# Fitting a Minibinder to a Helical Site of Mixed Polarity

A surface that mixes hydrocarbon with charge poses a chemical problem: a binder has to bury the nonpolar side chains while leaving each polar group either a partner or access to water. This site, on a TIGR03757 family integrating conjugative element protein from Halieaceae, was such a surface. The structures and binding effects described here came from computation, not experiment.

Target sequence: MSPGAYVMRSALFFLLYIHTLAAQAAEGTVWVFTADRLPPLQHVDQADRLFVLDHADNALRRLSFPHPGSEAAARDKALLIIQSPRGQAAIARMRQSAEATTVAWMHGIEKLPAILVDEQYVVYGVFDVAAAVDQIARYRDAR

Starting minibinder, 80 residues: MYYILYIIVYMFKELFDGASEEEKEAYIKLFSKILDAIDDDDDEEVKKELRKLLESYPPNEDPETLIQKLLDIIKNHYKR

The binder's first helix made most of the initial contacts, with support from helices 2 and 4. Each trial modified the current lead, the best design up to that point, and was judged against it. Throughout, substituted residues belong to the binder, and the residues they touch belong to the target.

## Trial 1: Tyr6Lys/Tyr10Lys

In helix 1, Tyr6 hydrogen-bonded to target Glu71 and touched Ala74 and Arg75, while Tyr10 covered Arg75, Ala78, Leu79 and Ile82. Two lysines were predicted to impair binding severely, and the starting design stayed. No reliable bound structure emerged. Positive charges probably suited neither the nonpolar patch nor Arg75.

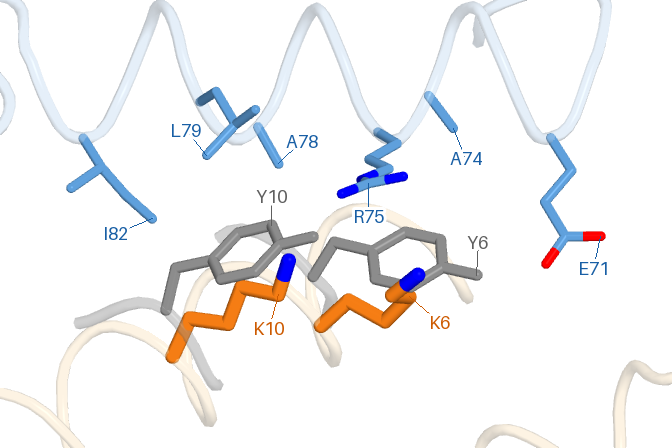
Tyr6Lys/Tyr10Lys, with old side chains gray, new ones orange and target residues, including Glu71, Arg75 and Leu79, blue. Dashes in these pictures mark polar contacts in a single prediction; a bond that most other predictions lack is treated as absent in the text.

## Trial 2: Tyr6Met/Leu15Ile

Tyr6 bonded to target Glu71, and farther along helix 1, Leu15 met Ile91, Met94 and Arg95. This pair was expected to hurt badly and was dropped. The binder could not be placed with confidence. Methionine lacks tyrosine's hydroxyl, though isoleucine's branching near the backbone may also have mattered.

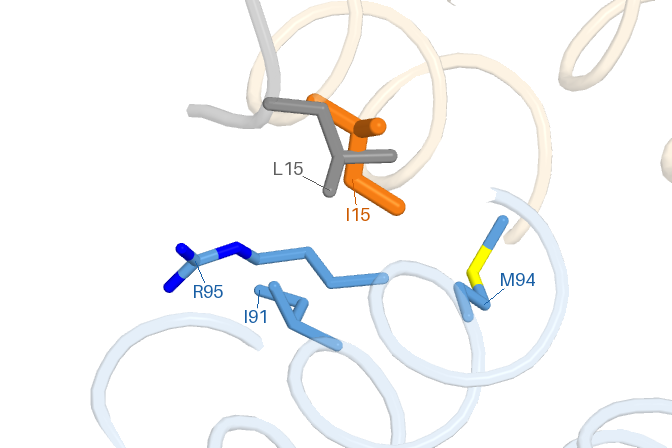
Leu15Ile beside target Ile91, Met94 and Arg95.

## Trial 3: Tyr3Trp/Ile8Val

Early in helix 1, Tyr3 lay between the target loop around Phe65 and the helix bearing Ala74, Lys77 and Ile81. Ile8 touched Leu60. Predicted binding was essentially unchanged, and neither substitution was kept. Tryptophan still bridged loop and helix, and valine still reached Leu60, suggesting comparable packing.

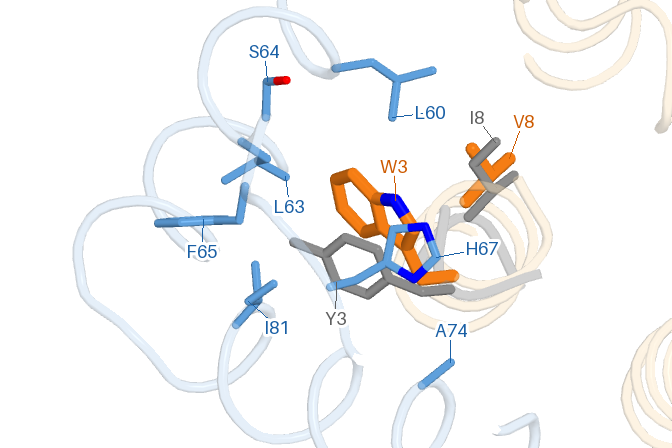
Tyr3Trp/Ile8Val with target Leu60, Phe65, His67 and Ile81.

## Trial 4: Ile4Met/Tyr10Phe

Ile4 in helix 1 only grazed target Leu60, while Tyr10 occupied the patch around Leu79. The substitutions were predicted to improve binding, and this design became the current lead. Met4 settled against Leu60, and Phe10 kept the tyrosine's partners. Longer reach, one less hydroxyl to strip of water, or both could explain the gain.

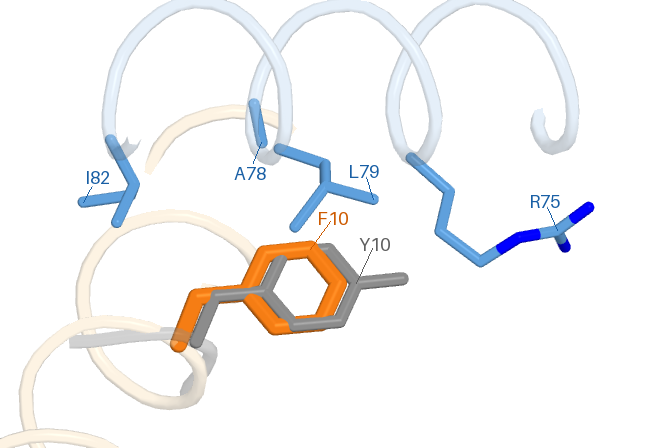
Tyr10Phe against target Arg75, Ala78, Leu79 and Ile82.

## Trial 5: Tyr3Asn/Tyr6Leu

Tyr3 now touched target Phe65, Pro68, Lys77 and Ala78, and Tyr6 still bonded to Glu71. Replacing both was expected to hurt greatly, so the current lead stood. No dependable binding geometry was found, perhaps because two rings and a hydrogen bond were removed together.

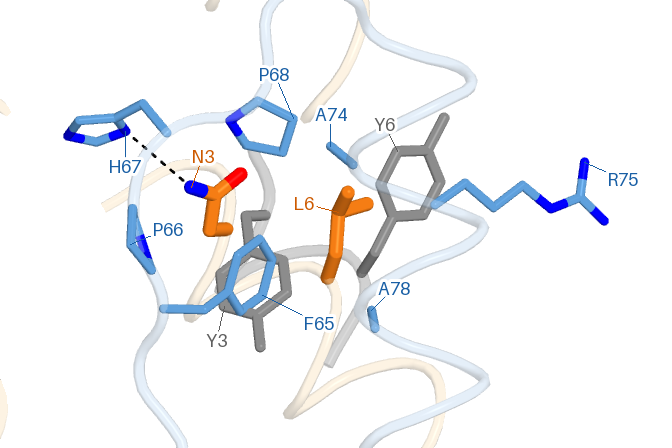
Tyr3Asn/Tyr6Leu near target Phe65, Pro68 and Arg75.

## Trial 6: Tyr3Phe/Met11Ala

Tyr3 sat by the target's Phe65 loop, while Met11 reached from helix 1 to Leu60, Leu63, Ile82, Ala90, Ile91 and Met94. The pair was expected to help and was carried forward. Phe3 added Ser64, Ala74 and Ile81, Ala11 retained only Leu60 and Met94, and binder Ile7 gained Leu60. A smaller residue may have let the helix seat differently, but neither substitution was tested alone.

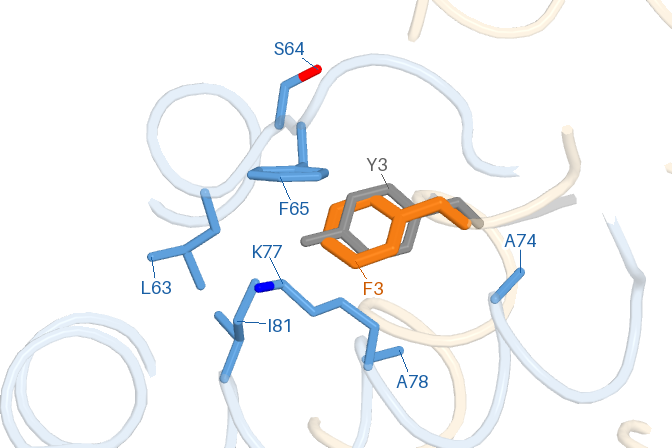
Tyr3Phe among target Ser64, Phe65, Lys77 and Ile81.

## Trial 7: Tyr2Phe/Phe3Leu

Tyr2, in a loop, brushed target Glu71, and Phe3 lay between Phe65 and Ile81. The changes made little predicted difference and were set aside. Phe2 found no lasting partner, while Leu3 kept most of the ring's contacts, suggesting that position 3 did not require aromaticity.

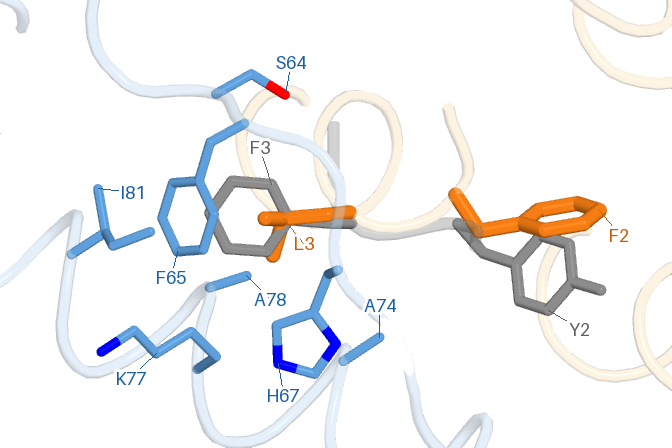
Tyr2Phe/Phe3Leu with target Phe65, His67 and Ile81.

## Trial 8: Glu14His/Leu15Trp

Glu14 in helix 1 hydrogen-bonded to target Gln88 and touched Ile91, while Leu15 met Ile91, Met94 and Arg95. These substitutions were predicted to impair binding sharply and were rejected. The complex could not be modelled confidently. An altered hydrogen-bonding group and a crowded indole ring were both plausible causes.

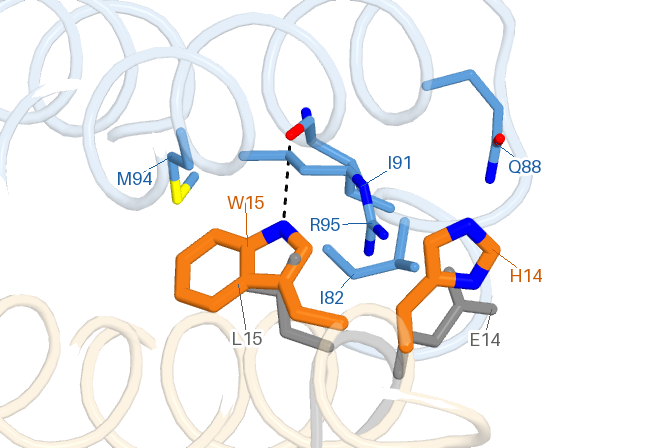
Glu14His/Leu15Trp near target Gln88, Ile91 and Met94.

## Trial 9: Ile7Leu/Phe31Met

Ile7, midway along helix 1, contacted target Leu60, Leu63, Ala78, Ile81 and Ile82. Phe31 in helix 2 had no persistent partner. Binding was predicted to improve, and both substitutions entered the current lead. Leu7 kept all but Leu60, Met31 stayed off the target, and binder Phe12 gained Met94. The contacts offered no clear explanation, though leucine's greater preference for helices may have contributed.

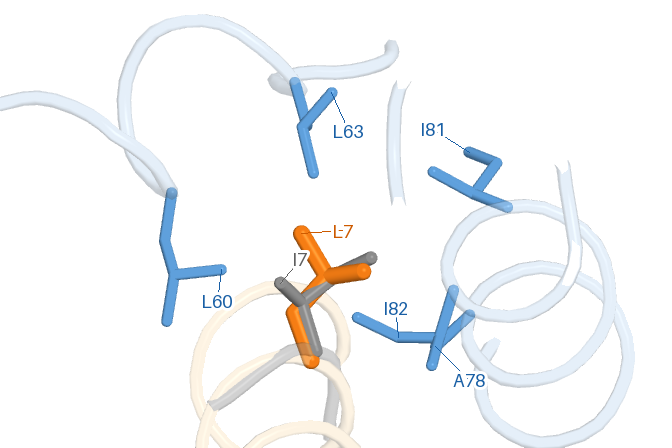
Ile7Leu among target Leu60, Leu63, Ile81 and Ile82.

## Trial 10: Tyr6Leu/Phe10Ile/Ile38Arg

Tyr6 bonded to target Glu71, Phe10 covered the patch from Arg75 to Ile82, and loop residue Ile38 made no regular contact. The combination was expected to hurt and was discarded. Leu6 lost Glu71, Ile10 lost Arg75, and Arg38 merely skimmed Arg61. The missing hydrogen bond was a likely cost.

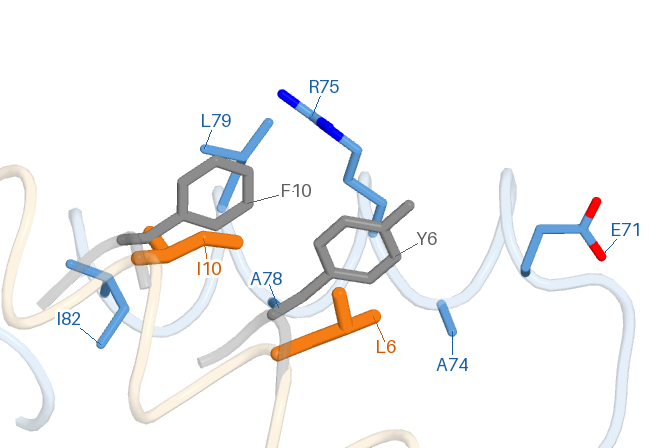
Tyr6Leu/Phe10Ile beside target Glu71, Arg75 and Leu79.

## Trial 11: Phe12Leu/Ser20Thr/Ala37Met

Phe12 in helix 1 touched target Met94, loop residue Ser20 had no stable partner, and Ala37 in helix 2 grazed Arg61. Together the substitutions were predicted to improve binding, and all were adopted. Met37 lay against Asp57 and made a backbone hydrogen bond to Arg61, while Leu12 and Thr20 made no lasting contact. Binder Glu14 gained a backbone hydrogen bond to Arg95, and binder Met31 reached Met94. Closer engagement of helix 2 may have contributed.

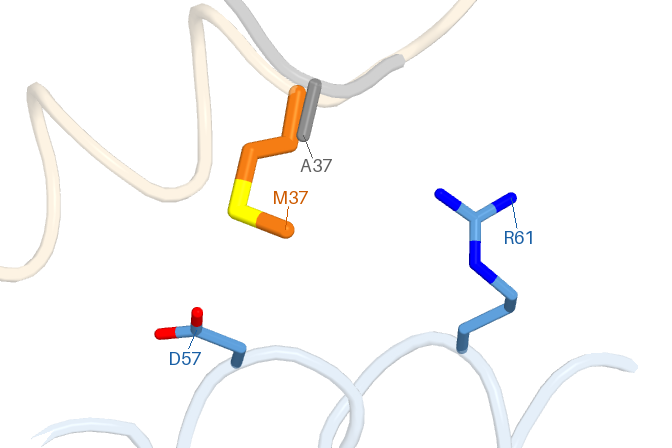
Ala37Met with target Asp57 and Arg61.

## Trial 12: Ala11Trp/Glu14Lys

Ala11 touched target Met94, while Glu14 contacted Ile82 and Ile91 and bonded to Gln88 and Arg95. This pair was expected to hurt severely, leaving the current lead in place. No trustworthy bound arrangement emerged. Added bulk, charge reversal or both might have disrupted the fit.

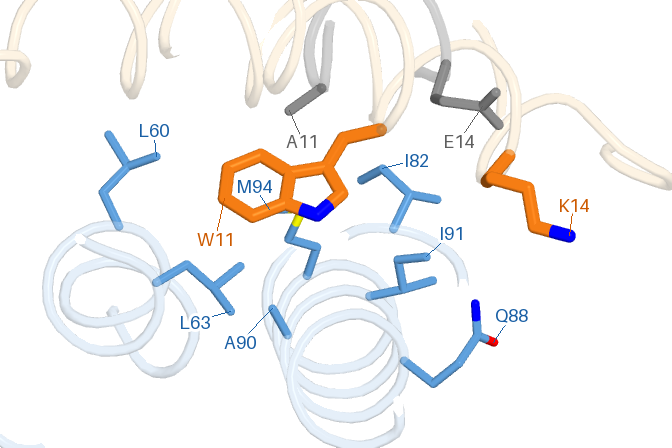
Ala11Trp/Glu14Lys near target Leu63, Gln88 and Met94.

## Trial 13: Ile8Leu/Tyr27Lys

Ile8 met target Leu60, and Tyr27 in helix 2 rested on Arg95 and Ala98. The changes were predicted to impair binding and were not retained. Leu8 preserved its contact, but Lys27 kept only Ala98, and binder Leu15 traded Ile91 for Arg95. Lysine was probably a poorer neighbour for arginine than the ring had been.

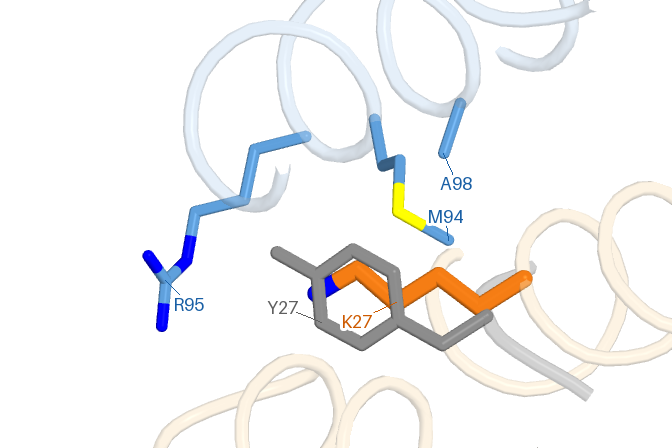
Tyr27Lys beside target Met94, Arg95 and Ala98.

## Trial 14: Ala11Leu/Glu14Val/Lys33Ala

Ala11 touched target Met94, Glu14 bonded to Gln88, and Lys33 in helix 2 formed a salt bridge with Asp57. Expected to hurt greatly, this set was dropped. Leu11 added Ile82 and Ile91, but the Gln88 bond and the salt bridge vanished. Extra nonpolar contact apparently could not replace those polar pairings.

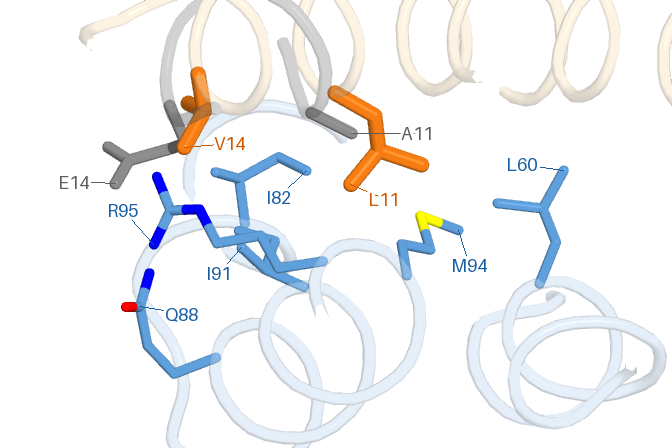
Ala11Leu/Glu14Val among target Ile82, Gln88, Ile91 and Met94.

## Trial 15: Met4Val/Ile8Tyr

Met4 and Ile8 both leaned on target Leu60. Predicted binding stayed about level, and the current lead remained. Val4 left Leu60 and only brushed Ser64, while Tyr8 held on to Leu60. Binder Leu7 gained Leu63 and Ser64, possibly offsetting the loss.

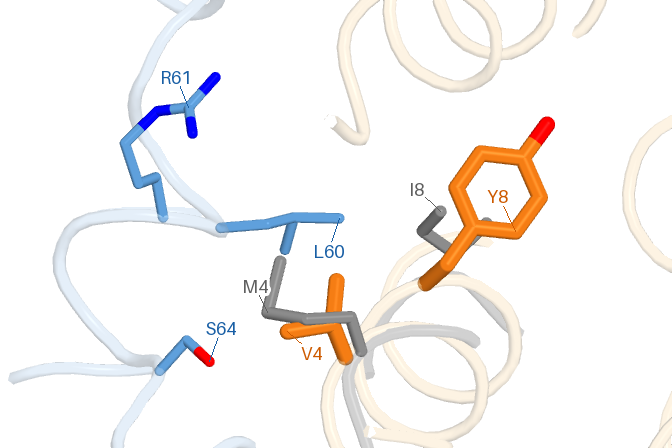
Met4Val/Ile8Tyr with target Leu60, Arg61 and Ser64.

## Trial 16: Phe3Val/Phe10Tyr/Tyr78Phe

Phe3 touched target Ser64, His67, Lys77, Ala78 and Ile81, Phe10 covered the Leu79 patch, and binder Tyr78 in helix 4 met Glu71. The set was predicted to impair binding and was rejected. Val3 reached only His67, Ala74 and Ala78. The other two kept their partners, but binder Glu14 lost Ile82 and Arg95. Restoring the hydroxyl at position 10 may have carried a cost.

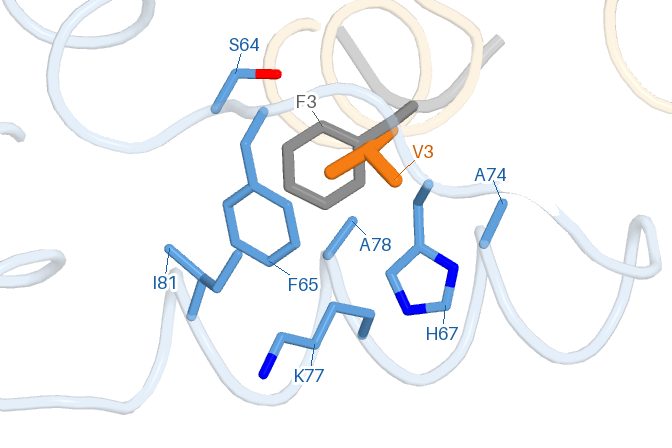
Phe3Val near target His67, Ala74, Ala78 and Ile81.

## Trial 17: Tyr6Ala/Phe10Gln

Tyr6 bonded to target Glu71 and shared Arg75 with Phe10. These replacements were expected to hurt badly, and neither was kept. Ala6 touched only Arg75, and binder Tyr78 also lost Glu71. Gln10 set a polar amide against Ala78, Leu79 and Ile82, probably compounding the lost hydrogen bond.

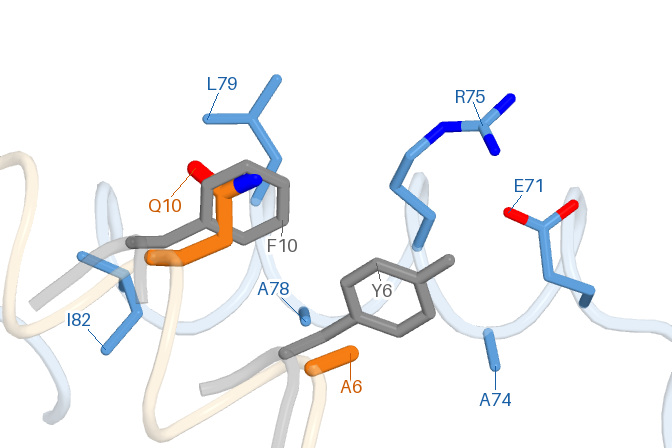
Tyr6Ala/Phe10Gln beside target Glu71, Arg75, Leu79 and Ile82.

## Trial 18: Phe10Ile/Ala11Val/Glu14Gln

Phe10 spanned target Arg75 to Ile82, Ala11 met Met94, and Glu14 bonded to Gln88. The substitutions were predicted to impair binding, so the current lead held. Ile10 lost Arg75, Val11 gained Ile82, and Gln14 kept its hydrogen bonds but lost Ile82. Adjacent beta-branched residues may have strained the helix, or the lost charge may have mattered.

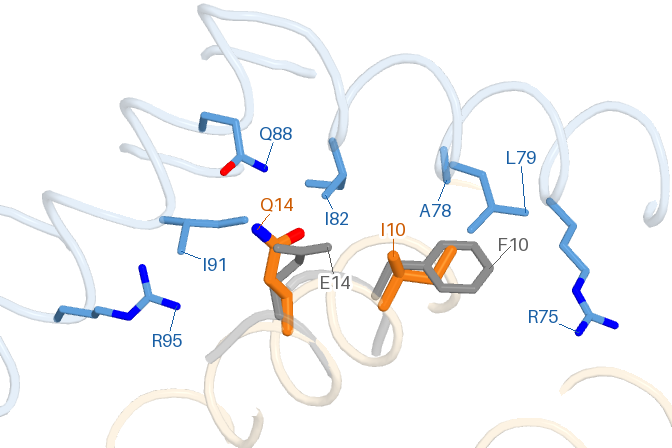
Phe10Ile/Glu14Gln with target Arg75, Ile82, Gln88 and Arg95.

## Trial 19: Phe3Ala/Phe10Val

Phe3 bridged the target's His67 loop and Ile81, while Phe10 lay across Arg75, Ala78, Leu79 and Ile82. No appreciable change in binding was predicted, and the pair was not adopted. Ala3 touched only Phe65, and Val10 kept all but Arg75. Binder Leu7 gained Leu63 and Phe65, and binder Lys75 reached Glu71, perhaps compensating for the missing rings.

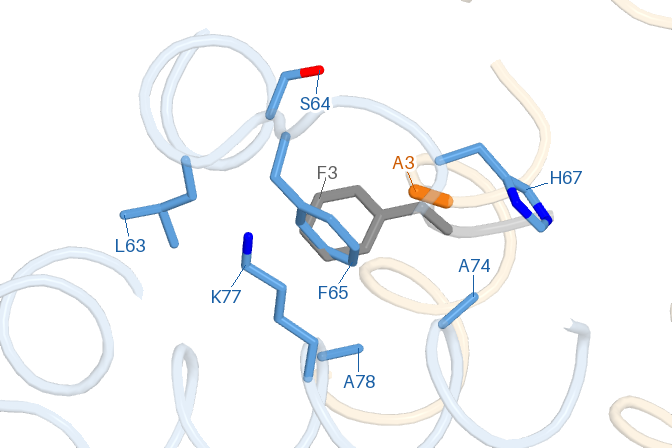
Phe3Ala near target Leu63, Phe65 and His67.

## The final design

The best design came from trial 11 and was predicted to bind far better than the start, with a confidently modelled interface. It carried Tyr3Phe/Ile4Met/Ile7Leu/Tyr10Phe/Met11Ala/Phe12Leu/Ser20Thr/Phe31Met/Ala37Met.

Final sequence: MYFMLYLIVFALKELFDGATEEEKEAYIKLMSKILDMIDDDDDEEVKKELRKLLESYPPNEDPETLIQKLLDIIKNHYKR

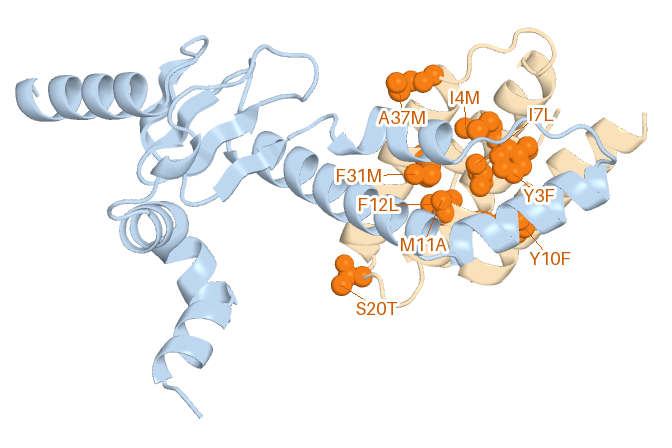
The final complex, with the target pale blue, the binder pale orange and side chains that differ from the start as orange spheres.

## What this target wanted from a binder

The predictions favored a nonpolar face on helix 1 with a polar anchor toward each end. Binder Tyr6 hydrogen-bonded to target Glu71, and binder Glu14 to target Gln88. Every trial replacing either was predicted to impair binding, although other substitutions always came along.

On that face, the favored binder residues were leucine at 7 against target Ile81 and Ile82, a nonpolar side chain at 10 over target Leu79, and a small alanine at 11 beside target Met94. Binder positions 4 and 8 covered target Leu60 and tolerated some variation. Phenylalanine served at 3 and 10, but neither ring appeared indispensable.

In helix 2, the favored design placed Tyr27 against target Arg95, Leu30 and Met31 against target Met94, and Met37 beside target Asp57, which formed a salt bridge with binder Lys33.

The combinations to avoid, by these predictions, were those that removed either anchor, made binder position 10 polar or charged, enlarged position 11, or replaced Leu15 or Tyr27.